# Redesigning a minibinder for a DUF192 protein, residue by residue

The surface this binder covers is made largely of loops and a short helix, with exposed aromatic side chains, backbone groups free to hydrogen bond and a few charges. It belongs to a DUF192 domain-containing protein from Alphaproteobacteria, and the sequence shown may be one domain of the full protein.

Target: MQSVPARADRPDFDVIPLTLDRGDGTLIALEVEIASTPLQQQYGLMFVTALADNQGMLFVFPKAAMRSFWMKNTLIPLDMLFFDEAGVLVNSIADVPPRTLSARRSIAPARYVLELNGGSMARFGINGVVRLLLPDSLRSN

Starting binder, 73 residues: QTFEEAIEYAKEYVKEFQNGGRGIDEADDWKGVSKEEKAEFNKLAKKAILKVLDKTYKLTDKQKNKLYKVLFQ

Here is the predicted structure of the unmutated complex.
Amino acid sequence: MQSVPARADRPDFDVIPLTLDRGDGTLIALEVEIASTPLQQQYGLMFVTALADNQGMLFVFPKAAMRSFWMKNTLIPLDMLFFDEAGVLVNSIADVPPRTLSARRSIAPARYVLELNGGSMARFGINGVVRLLLPDSLRSN
Amino acid sequence: QTFEEAIEYAKEYVKEFQNGGRGIDEADDWKGVSKEEKAEFNKLAKKAILKVLDKTYKLTDKQKNKLYKVLFQ
């Protein structure tokens, strides 16, 4: 994994490959930015104007907890996927409209939150049980 | 007027900068962000806002200068 050079208008984020397992034998390959510090997590995908279909952001928290997100300063629609400590999907919210300020919440404690372009769940066929296959680097944390 | 929309957005950001970013309620996450990190957050966000608004509204140099003053005052 190689660090991307700093942008003057975003925090630095490490980029990693990430795999989702749909549970039916289909693996989904993604390339995601990792938000693991408080600054990274609060900034998130704010002000991003485009994501490629296989790109997104994985929020990694020190422990599972109830999560509440909104679309403050977020300019593109997103799908939000909440995963528990074991990487099992807790719930998801598809096609969250940009700049909306109502709370979007996990329904049970989540340690990981994955944000993808709006419409990604439909495109990848995610409609039920899905697992986040954590690389060793995330398990070490 | 498009420039007026840009100014309104910038003023709203400046007014709201202490309210954090992507997390709500459990926004004790924002309380856990250090003072130094909050300063960096705001610096980065203000630069991003300027870029986005300039691109969206195709601002003149005069308009960009006015927007800059709102954001960085």
């Amino acid at each position: 994994m190689q660090s991307v050079p700093a942008r003057a208008d975003r925090p630095d984020f490490d980029v990693i490959p990430l795999t989702l397992d749909r549970g039916d034998g289909t693996l989904i390959a993604l390339e995601v930015e990792i938000a693991s510090t408080p600054l990274q997590q609060q900034y998130g995908l704010m002000f991003v104007t485009a994501l490629a279909d296989n790109q997104g952001m994985l929020f990694v928290f020190p422990k599972a907890a109830m999560r509440s997100f909104w679309m403050k300063n977020t300019l593109i629609p997103l799908d939000m996927l909440f995963f528990d400590e074991a990487g099992v999907l807790v719930n998801s919210i598809a096609d969250v409209p940009p700049r909306t300020l109502s709370a979007r919440r996990s329904i049970a404690p989540a340690r990981y939150v994955l944000e993808l372009n709006g419409g990604s769940m439909a495109r990848f066929g995610i409609n039920g049980v899905v697992r986040l296959l954590l690389p060793d680097s995330l398990r070490s944390n | 007027q498009t420039f007026e929309e840009a100014i309104e957005y910038a003023k709203e950001y400046v007014k709201e900068f202490q309210n954090g970013g992507r997390g709500i309620d459990e926004a004790d996450d924002w309380k856990g962000v250090s003072k130094e990190e909050k300063a960096e957050f705001n610096k980065l966000a203000k630069k991003a806002i300027l870029k986005v608004l300039d691109k969206t509204y195709k601002l003149t140099d005069k308009q960009k200068n006015k927007l800059y003053k709102v954001l960085f005052q």

All structures here are models, and every effect on binding comes from calculation rather than experiment.

The binder's first helix lies near target F47 and N73, the following loop runs along target S68 to W70, and the second helix covers target L39, Y43 and D9. Each variant is made from the template, the best design so far, and replaces it only by ranking higher. Substituted positions always belong to the binder.

## W to N at position 30

W30, in the binder's loop, rests against target Q42. With asparagine there, predicted binding is greatly reduced. N30 finds no lasting partner, the binder shifts, and its G20 and G21 lose backbone hydrogen bonds to target K72, Q42 and W70. The large ring probably helps hold the loop in position.

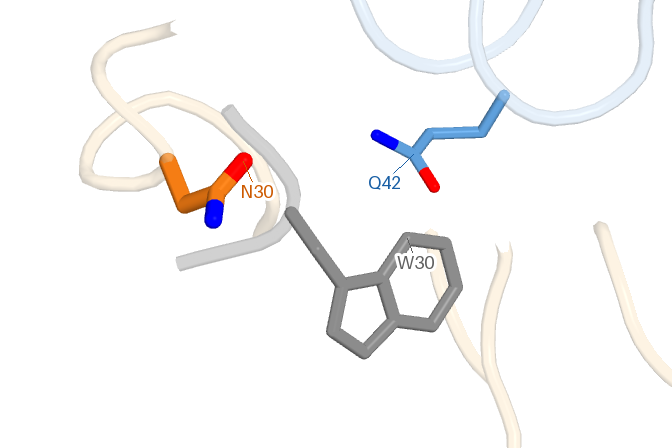
W to N at position 30 beside target Q42, with the old side chain in gray, the new one in orange and the target's residues in blue. Dashes in these pictures mark polar contacts in a single prediction; only those that persist from model to model count as bonds in the text.

## Q to K at position 18, A to G at position 48

Q18 in the first helix has no regular contact with the target, while A48 in the second sits against target D9 and F47. The variant ranks far lower. K18 also stays clear, and G48 only grazes the surface. Losing a methyl group and loosening the helix could explain this, but neither substitution is tested alone.

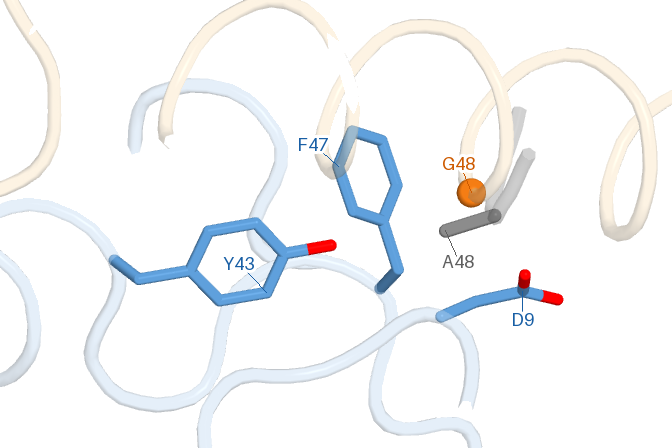
A to G at position 48, with target D9, Y43 and F47.

## E to N at position 26

Loop residue E26 forms a salt bridge with target R105. Predicted binding is essentially unchanged by the substitution. N26 gives up that contact, suggesting the bridge is worth little, as is common when water competes for both charges.

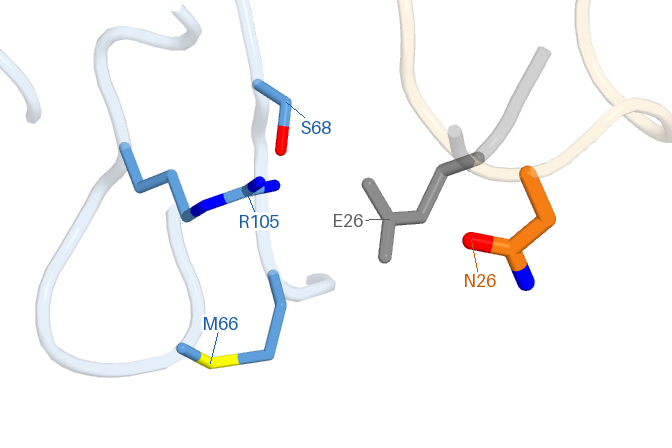
E to N at position 26, with target M66, S68 and R105.

## G to V at position 23

G23, also in the loop, brushes target Q42, S68 and W70. The valine variant is expected to be a stronger binder and becomes the template. V23 nestles against target Q41 and F69 and makes a backbone hydrogen bond to Q42, as binder D29 now does too. Valine likely fills empty space while stiffening the loop.

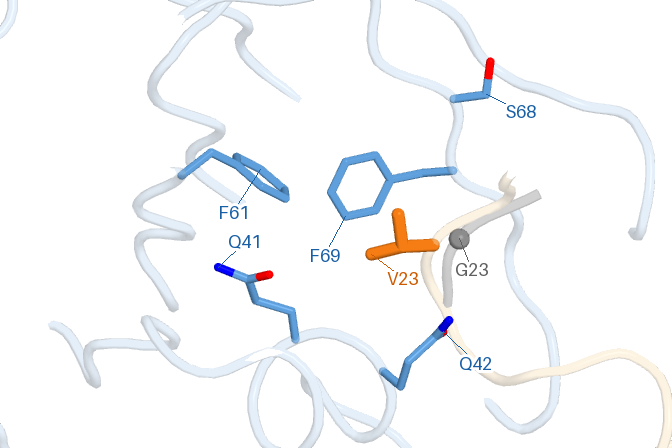
G to V at position 23, with target Q41, Q42, F61, S68 and F69.

## A to V at position 45

A45, in the second helix, touches target F47. Here predicted binding is reduced. V45 reaches both Y43 and F47 on the target, but binder L44 loses target R10 and binder V52 trades target L75 for F47. The branched side chain may be nudging the helix out of its seat.

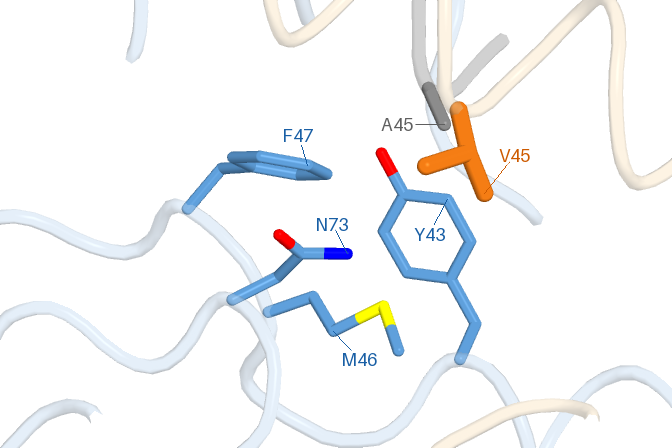
A to V at position 45, with target Y43, M46, F47 and N73.

## G to F at position 32

G32 in the loop skims target P38. This variant ranks about level with the template. The new ring settles on no target residue. Elsewhere, binder D25 gains a salt bridge to target R67 while two backbone hydrogen bonds go, changes that may cancel.

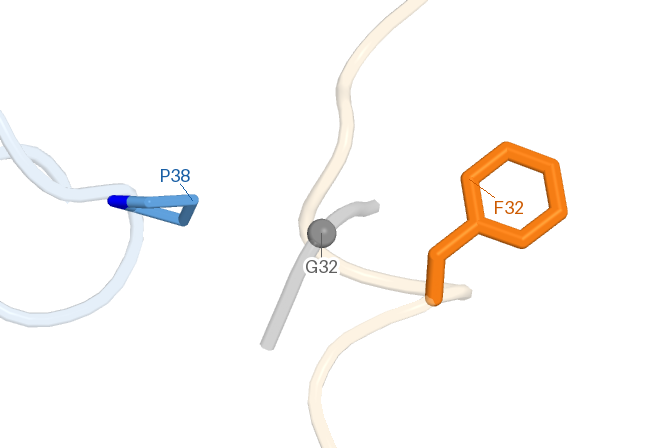
G to F at position 32, near target P38.

## Y to D at position 9

Y9, in the first helix, lies against target F47, L75 and R99 and hydrogen bonds to N73. The substitution is predicted to stabilize the complex, and this variant is the new template. The aspartate itself stays off the target. Instead, binder Y13, one turn along, picks up L75, R99 and a backbone hydrogen bond to N73. Removing one tyrosine apparently lets another take the patch, perhaps with a better fit.

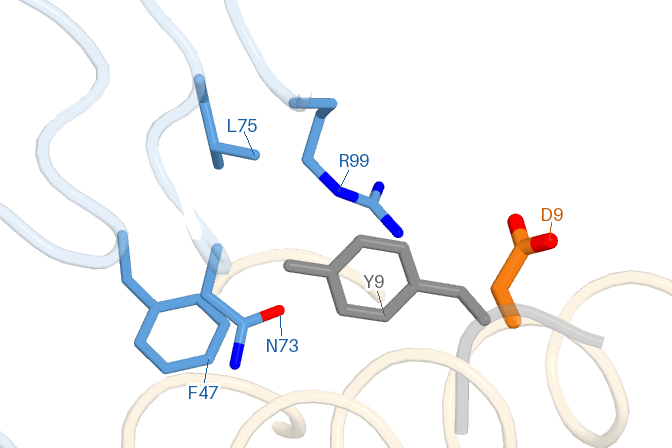
Y to D at position 9, with target F47, N73, L75 and R99.

## A to V at position 45, K to L at position 47

In this template, A45 only lightly meets target Y43, M46 and F47, and its helix neighbor K47 leans on target A8 and D9. The pair is expected to give a weaker binder. V45 contacts target Y43 and F47, and L47 keeps D9, but binder L44 loses target A8 and a backbone hydrogen bond to Y43. Valine's earlier result makes it the likelier cause.

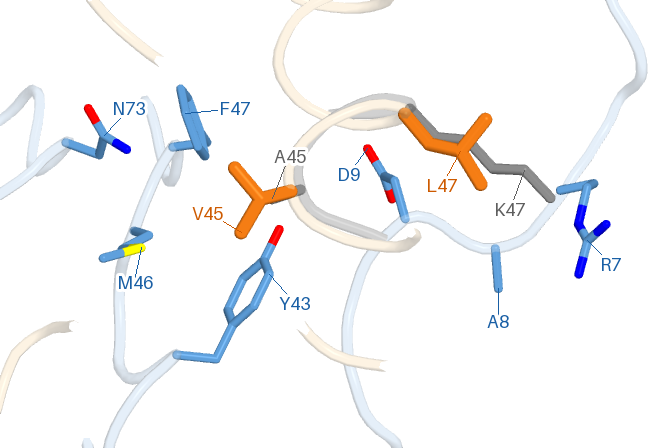
A to V at position 45 and K to L at position 47, with target R7, A8, D9, Y43, M46 and F47.

## A to V at position 45, on its own

The same lightly touching alanine is now replaced alone. The variant ranks lower. V45 again meets target Y43 and F47, while binder F41 loses target M46 and binder L44 loses target A8. Valine is enough to cause a drop, probably because its bulk disturbs the larger residues nearby.

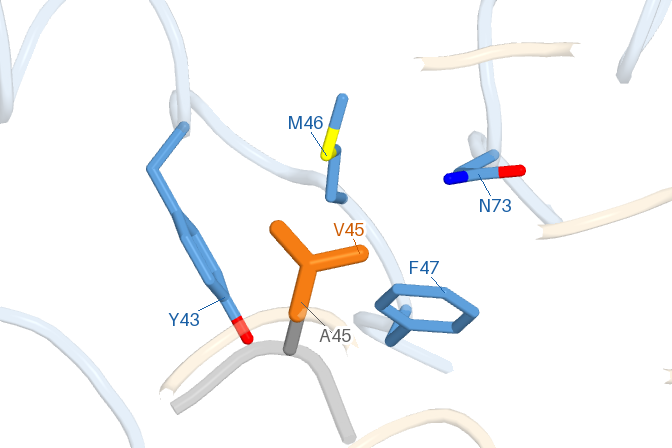
A to V at position 45, with target Y43, M46, F47 and N73.

## K to L at position 47, on its own

K47 lies along target A8 and D9. Leucine leaves predicted binding about the same. It touches target R7 and D9, and binder L50 reaches target V4. The positive charge seems dispensable, which further implicates valine in the paired variant.

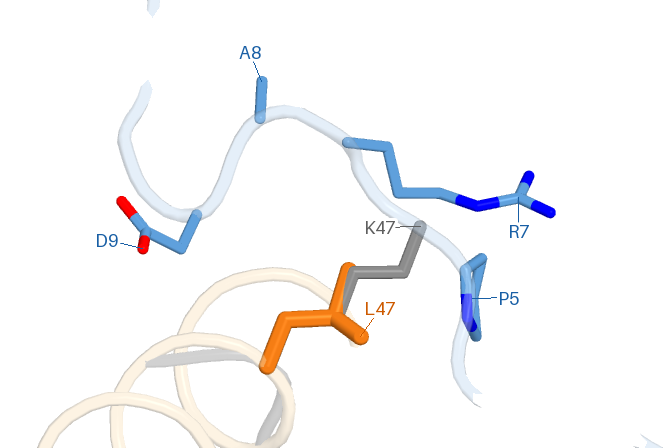
K to L at position 47, with target P5, R7, A8 and D9.

## E to D at position 37, E to K at position 40

Early in the second helix, E37 touches target L39 and E40 has no consistent partner. Predicted binding is improved, so both substitutions enter the template. D37 keeps L39 and K40 joins it, presumably through the hydrocarbon part of its side chain. Binder K31 and V33 also gain target F61 and Q42, respectively, though binder W30 leaves Q42. The credit cannot be divided between the two substitutions.

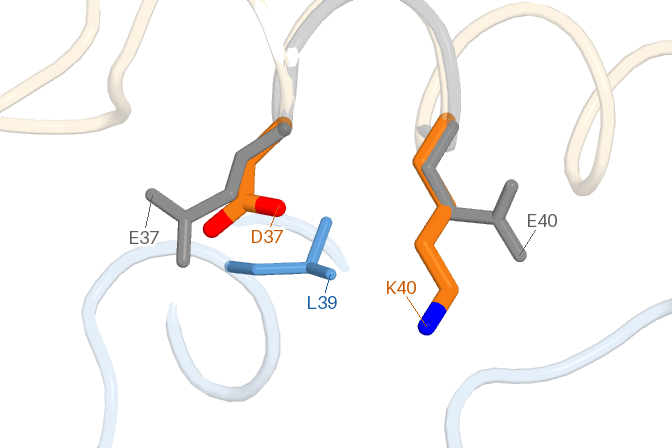
E to D at position 37 and E to K at position 40, around target L39.

## R to H at position 22, V to G at position 23

Loop residue R22 forms a salt bridge with target E115, hydrogen bonds to T74 and the backbones of Q42 and W70, and lies against M46. V23 contacts target Q41 and F69. This combination is predicted to destabilize the complex severely. H22 touches many residues and hydrogen bonds to E115, but the salt bridge and the backbone pairing with W70 are gone, and G23 hardly reaches the surface. Either substitution could contribute.

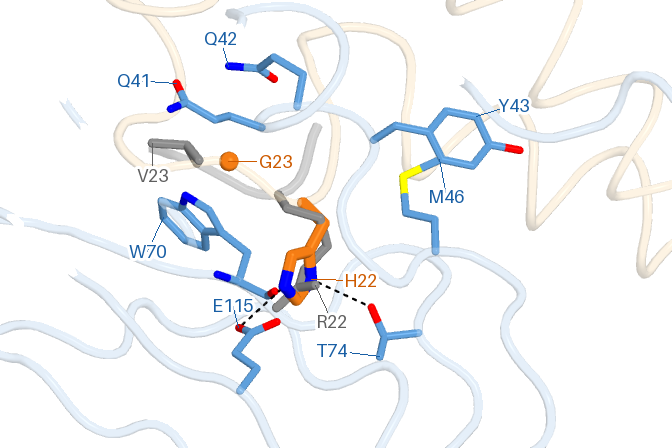
R to H at position 22 and V to G at position 23, with target Q42, M46, W70, T74 and E115.

## R to F at position 22, I to Q at position 24

R22 supplies the charge facing target E115, while I24 pairs its backbone with target S68 and sits against F69, W70 and A103. The variant ranks far below the template. Both positions keep their backbone pairing, but F22 cannot bond to T74 or E115, and Q24 loses F69 and A103. Putting a nonpolar ring among polar groups and an amide on a greasy patch may each carry a cost.

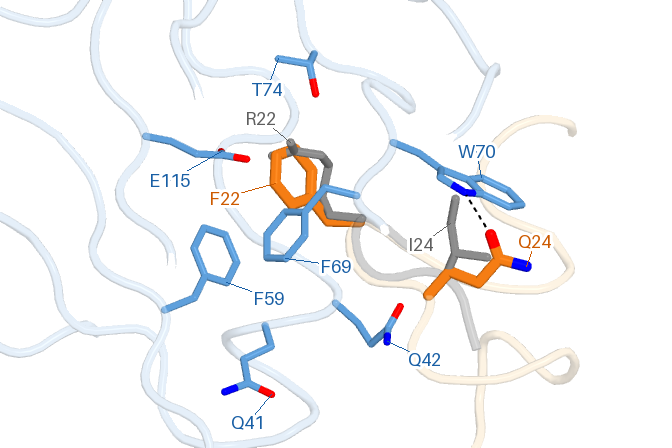
R to F at position 22 and I to Q at position 24, with target Q42, F59, F69, W70, T74 and E115.

## G to I at position 32

G32 is still just within reach of target P38. With isoleucine, the design is expected to be a weaker binder. I32 does settle against P38, but its neighbors K31 and V33 lose target F61 and Q42. Since phenylalanine was tolerated in an earlier template, branching near the backbone may matter more than size.

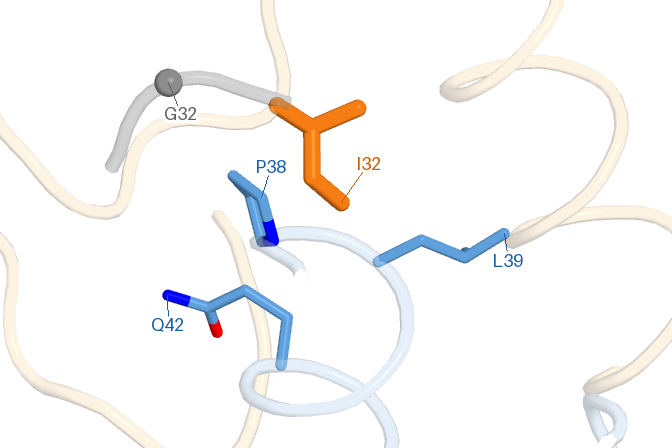
G to I at position 32, with target P38, L39 and Q42.

## V to G at position 23

This reversion removes the side chain that meets target Q41 and F69. Predicted binding is reduced. G23 holds no contact, binder I24 loses its packing against target S68, and binder E16 leaves target K72. That supports valine's role in seating the loop. The drop is smaller than when H22 came with it, so the histidine probably did harm too.

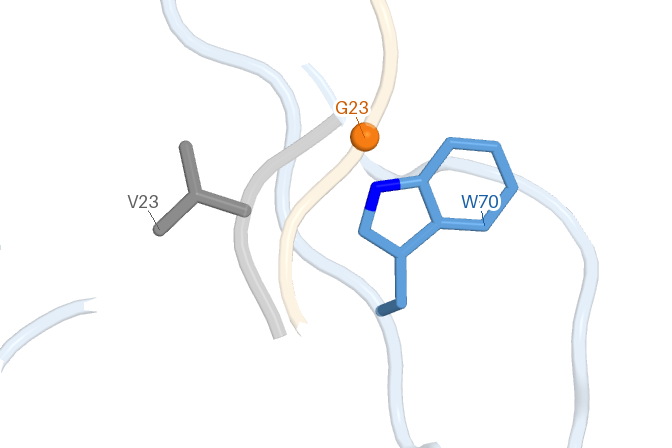
V to G at position 23 near target W70, with the old binder laid onto the new pose.

## L to G at position 44

L44, in the second helix, is surrounded by target A8, D9, R10, P11 and Y43. The glycine variant ranks much lower, retaining only glancing contact with D9 and Y43. Binder F17 gains target Y43 and M46, evidently without making up the loss. The substitution likely leaves a hollow and makes the helix less stable.

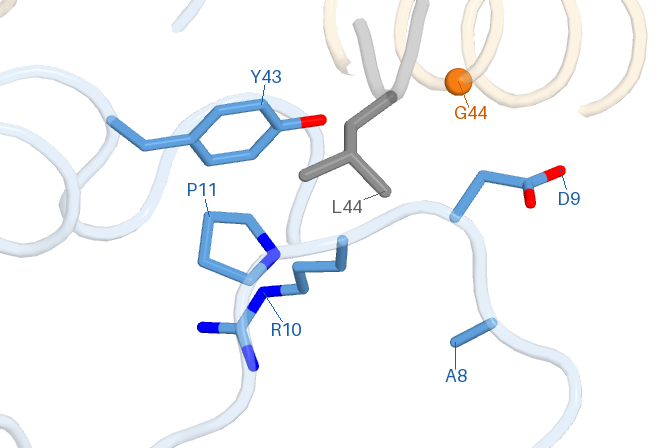
L to G at position 44, with target A8, D9, R10, P11 and Y43.

## Y to W at position 13

Y13 covers target F47, L75 and R99, with a backbone hydrogen bond to N73. Predicted binding is roughly unchanged. W13 keeps all but R99, which forms a salt bridge with binder E12. Either aromatic ring seems to suit this patch.

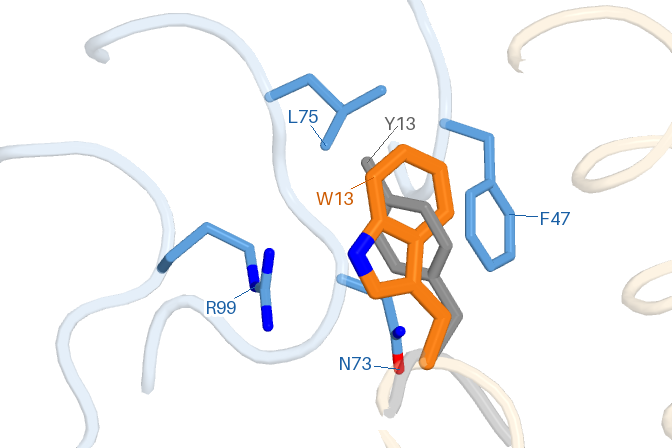
Y to W at position 13, with target F47, N73, L75 and R99.

## R to E at position 22

R22 links target E115, T74 and the W70 backbone. Reversing its charge is predicted to destabilize the complex greatly. E22 keeps the backbone pairing and hydrogen bonds to the backbone of target L45, but places a negative charge beside E115. All three replacements tried here lose the salt bridge, suggesting that the site favors arginine's charge and hydrogen bond donors.

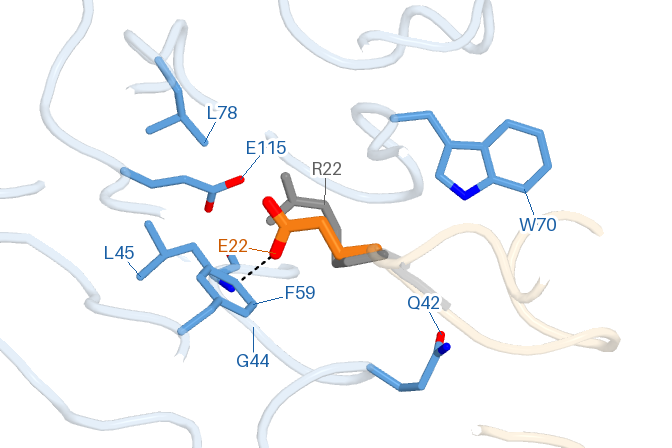
R to E at position 22, with target Q42, L45, F59, W70 and E115.

## I to L at position 24, I to S at position 49

I24 spans target S68, F69, W70 and A103, and I49 in the second helix touches target F47. This variant ranks lower. L24 keeps S68 and W70 but loses F69 and A103, while S49 still meets F47 with a smaller, polar side chain. Poorer nonpolar packing at either position could be responsible.

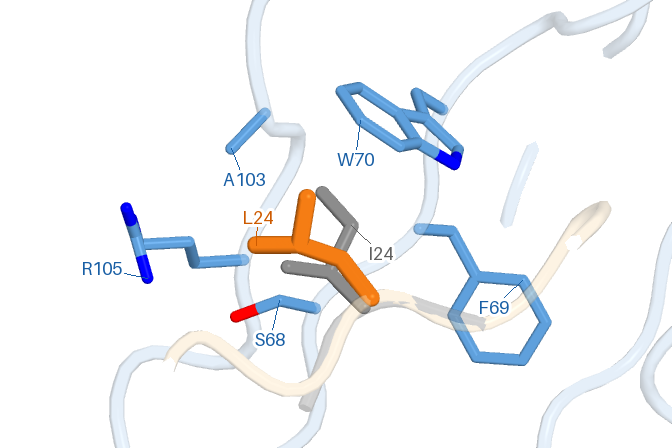
I to L at position 24, with target S68, F69, W70 and A103.

## What the predictions favor for this target

The best design carries Y to D at position 9, G to V at position 23, E to D at position 37 and E to K at position 40. It ranks far above the start, and its interface is modelled with confidence.

Final binder: QTFEEAIEDAKEYVKEFQNGGRVIDEADDWKGVSKEDKAKFNKLAKKAILKVLDKTYKLTDKQKNKLYKVLFQ

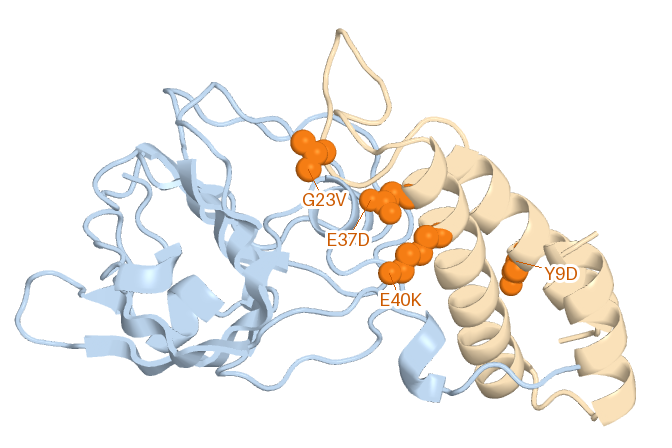
The final complex, with the target in pale blue, the binder in pale orange and the side chains that differ from the start as orange spheres.

In the binder's loop, the predictions favor arginine at 22 to meet target E115 and T74, and valine at 23 against target Q41 and F69. Isoleucine at 24 and tryptophan at 30 also look worth keeping, though the first was changed only in pairs and the second only in the starting design.

On the helices, they favor an aromatic residue at 13 over target F47 and L75, with aspartate rather than a competing tyrosine at 9. Leucine at 44 fills the space by target P11 and Y43, next to a small alanine at 45. Binder D37 and K40 are favored as a pair around target L39, which the untested binder F41 also covers.

The charges at binder positions 26 and 47 appear optional. The models argue against a negative charge at 22, glycine at 23, 44 and possibly 48, and branched residues such as isoleucine at 32 or valine at 45, which add contacts of their own while their neighbors lose some.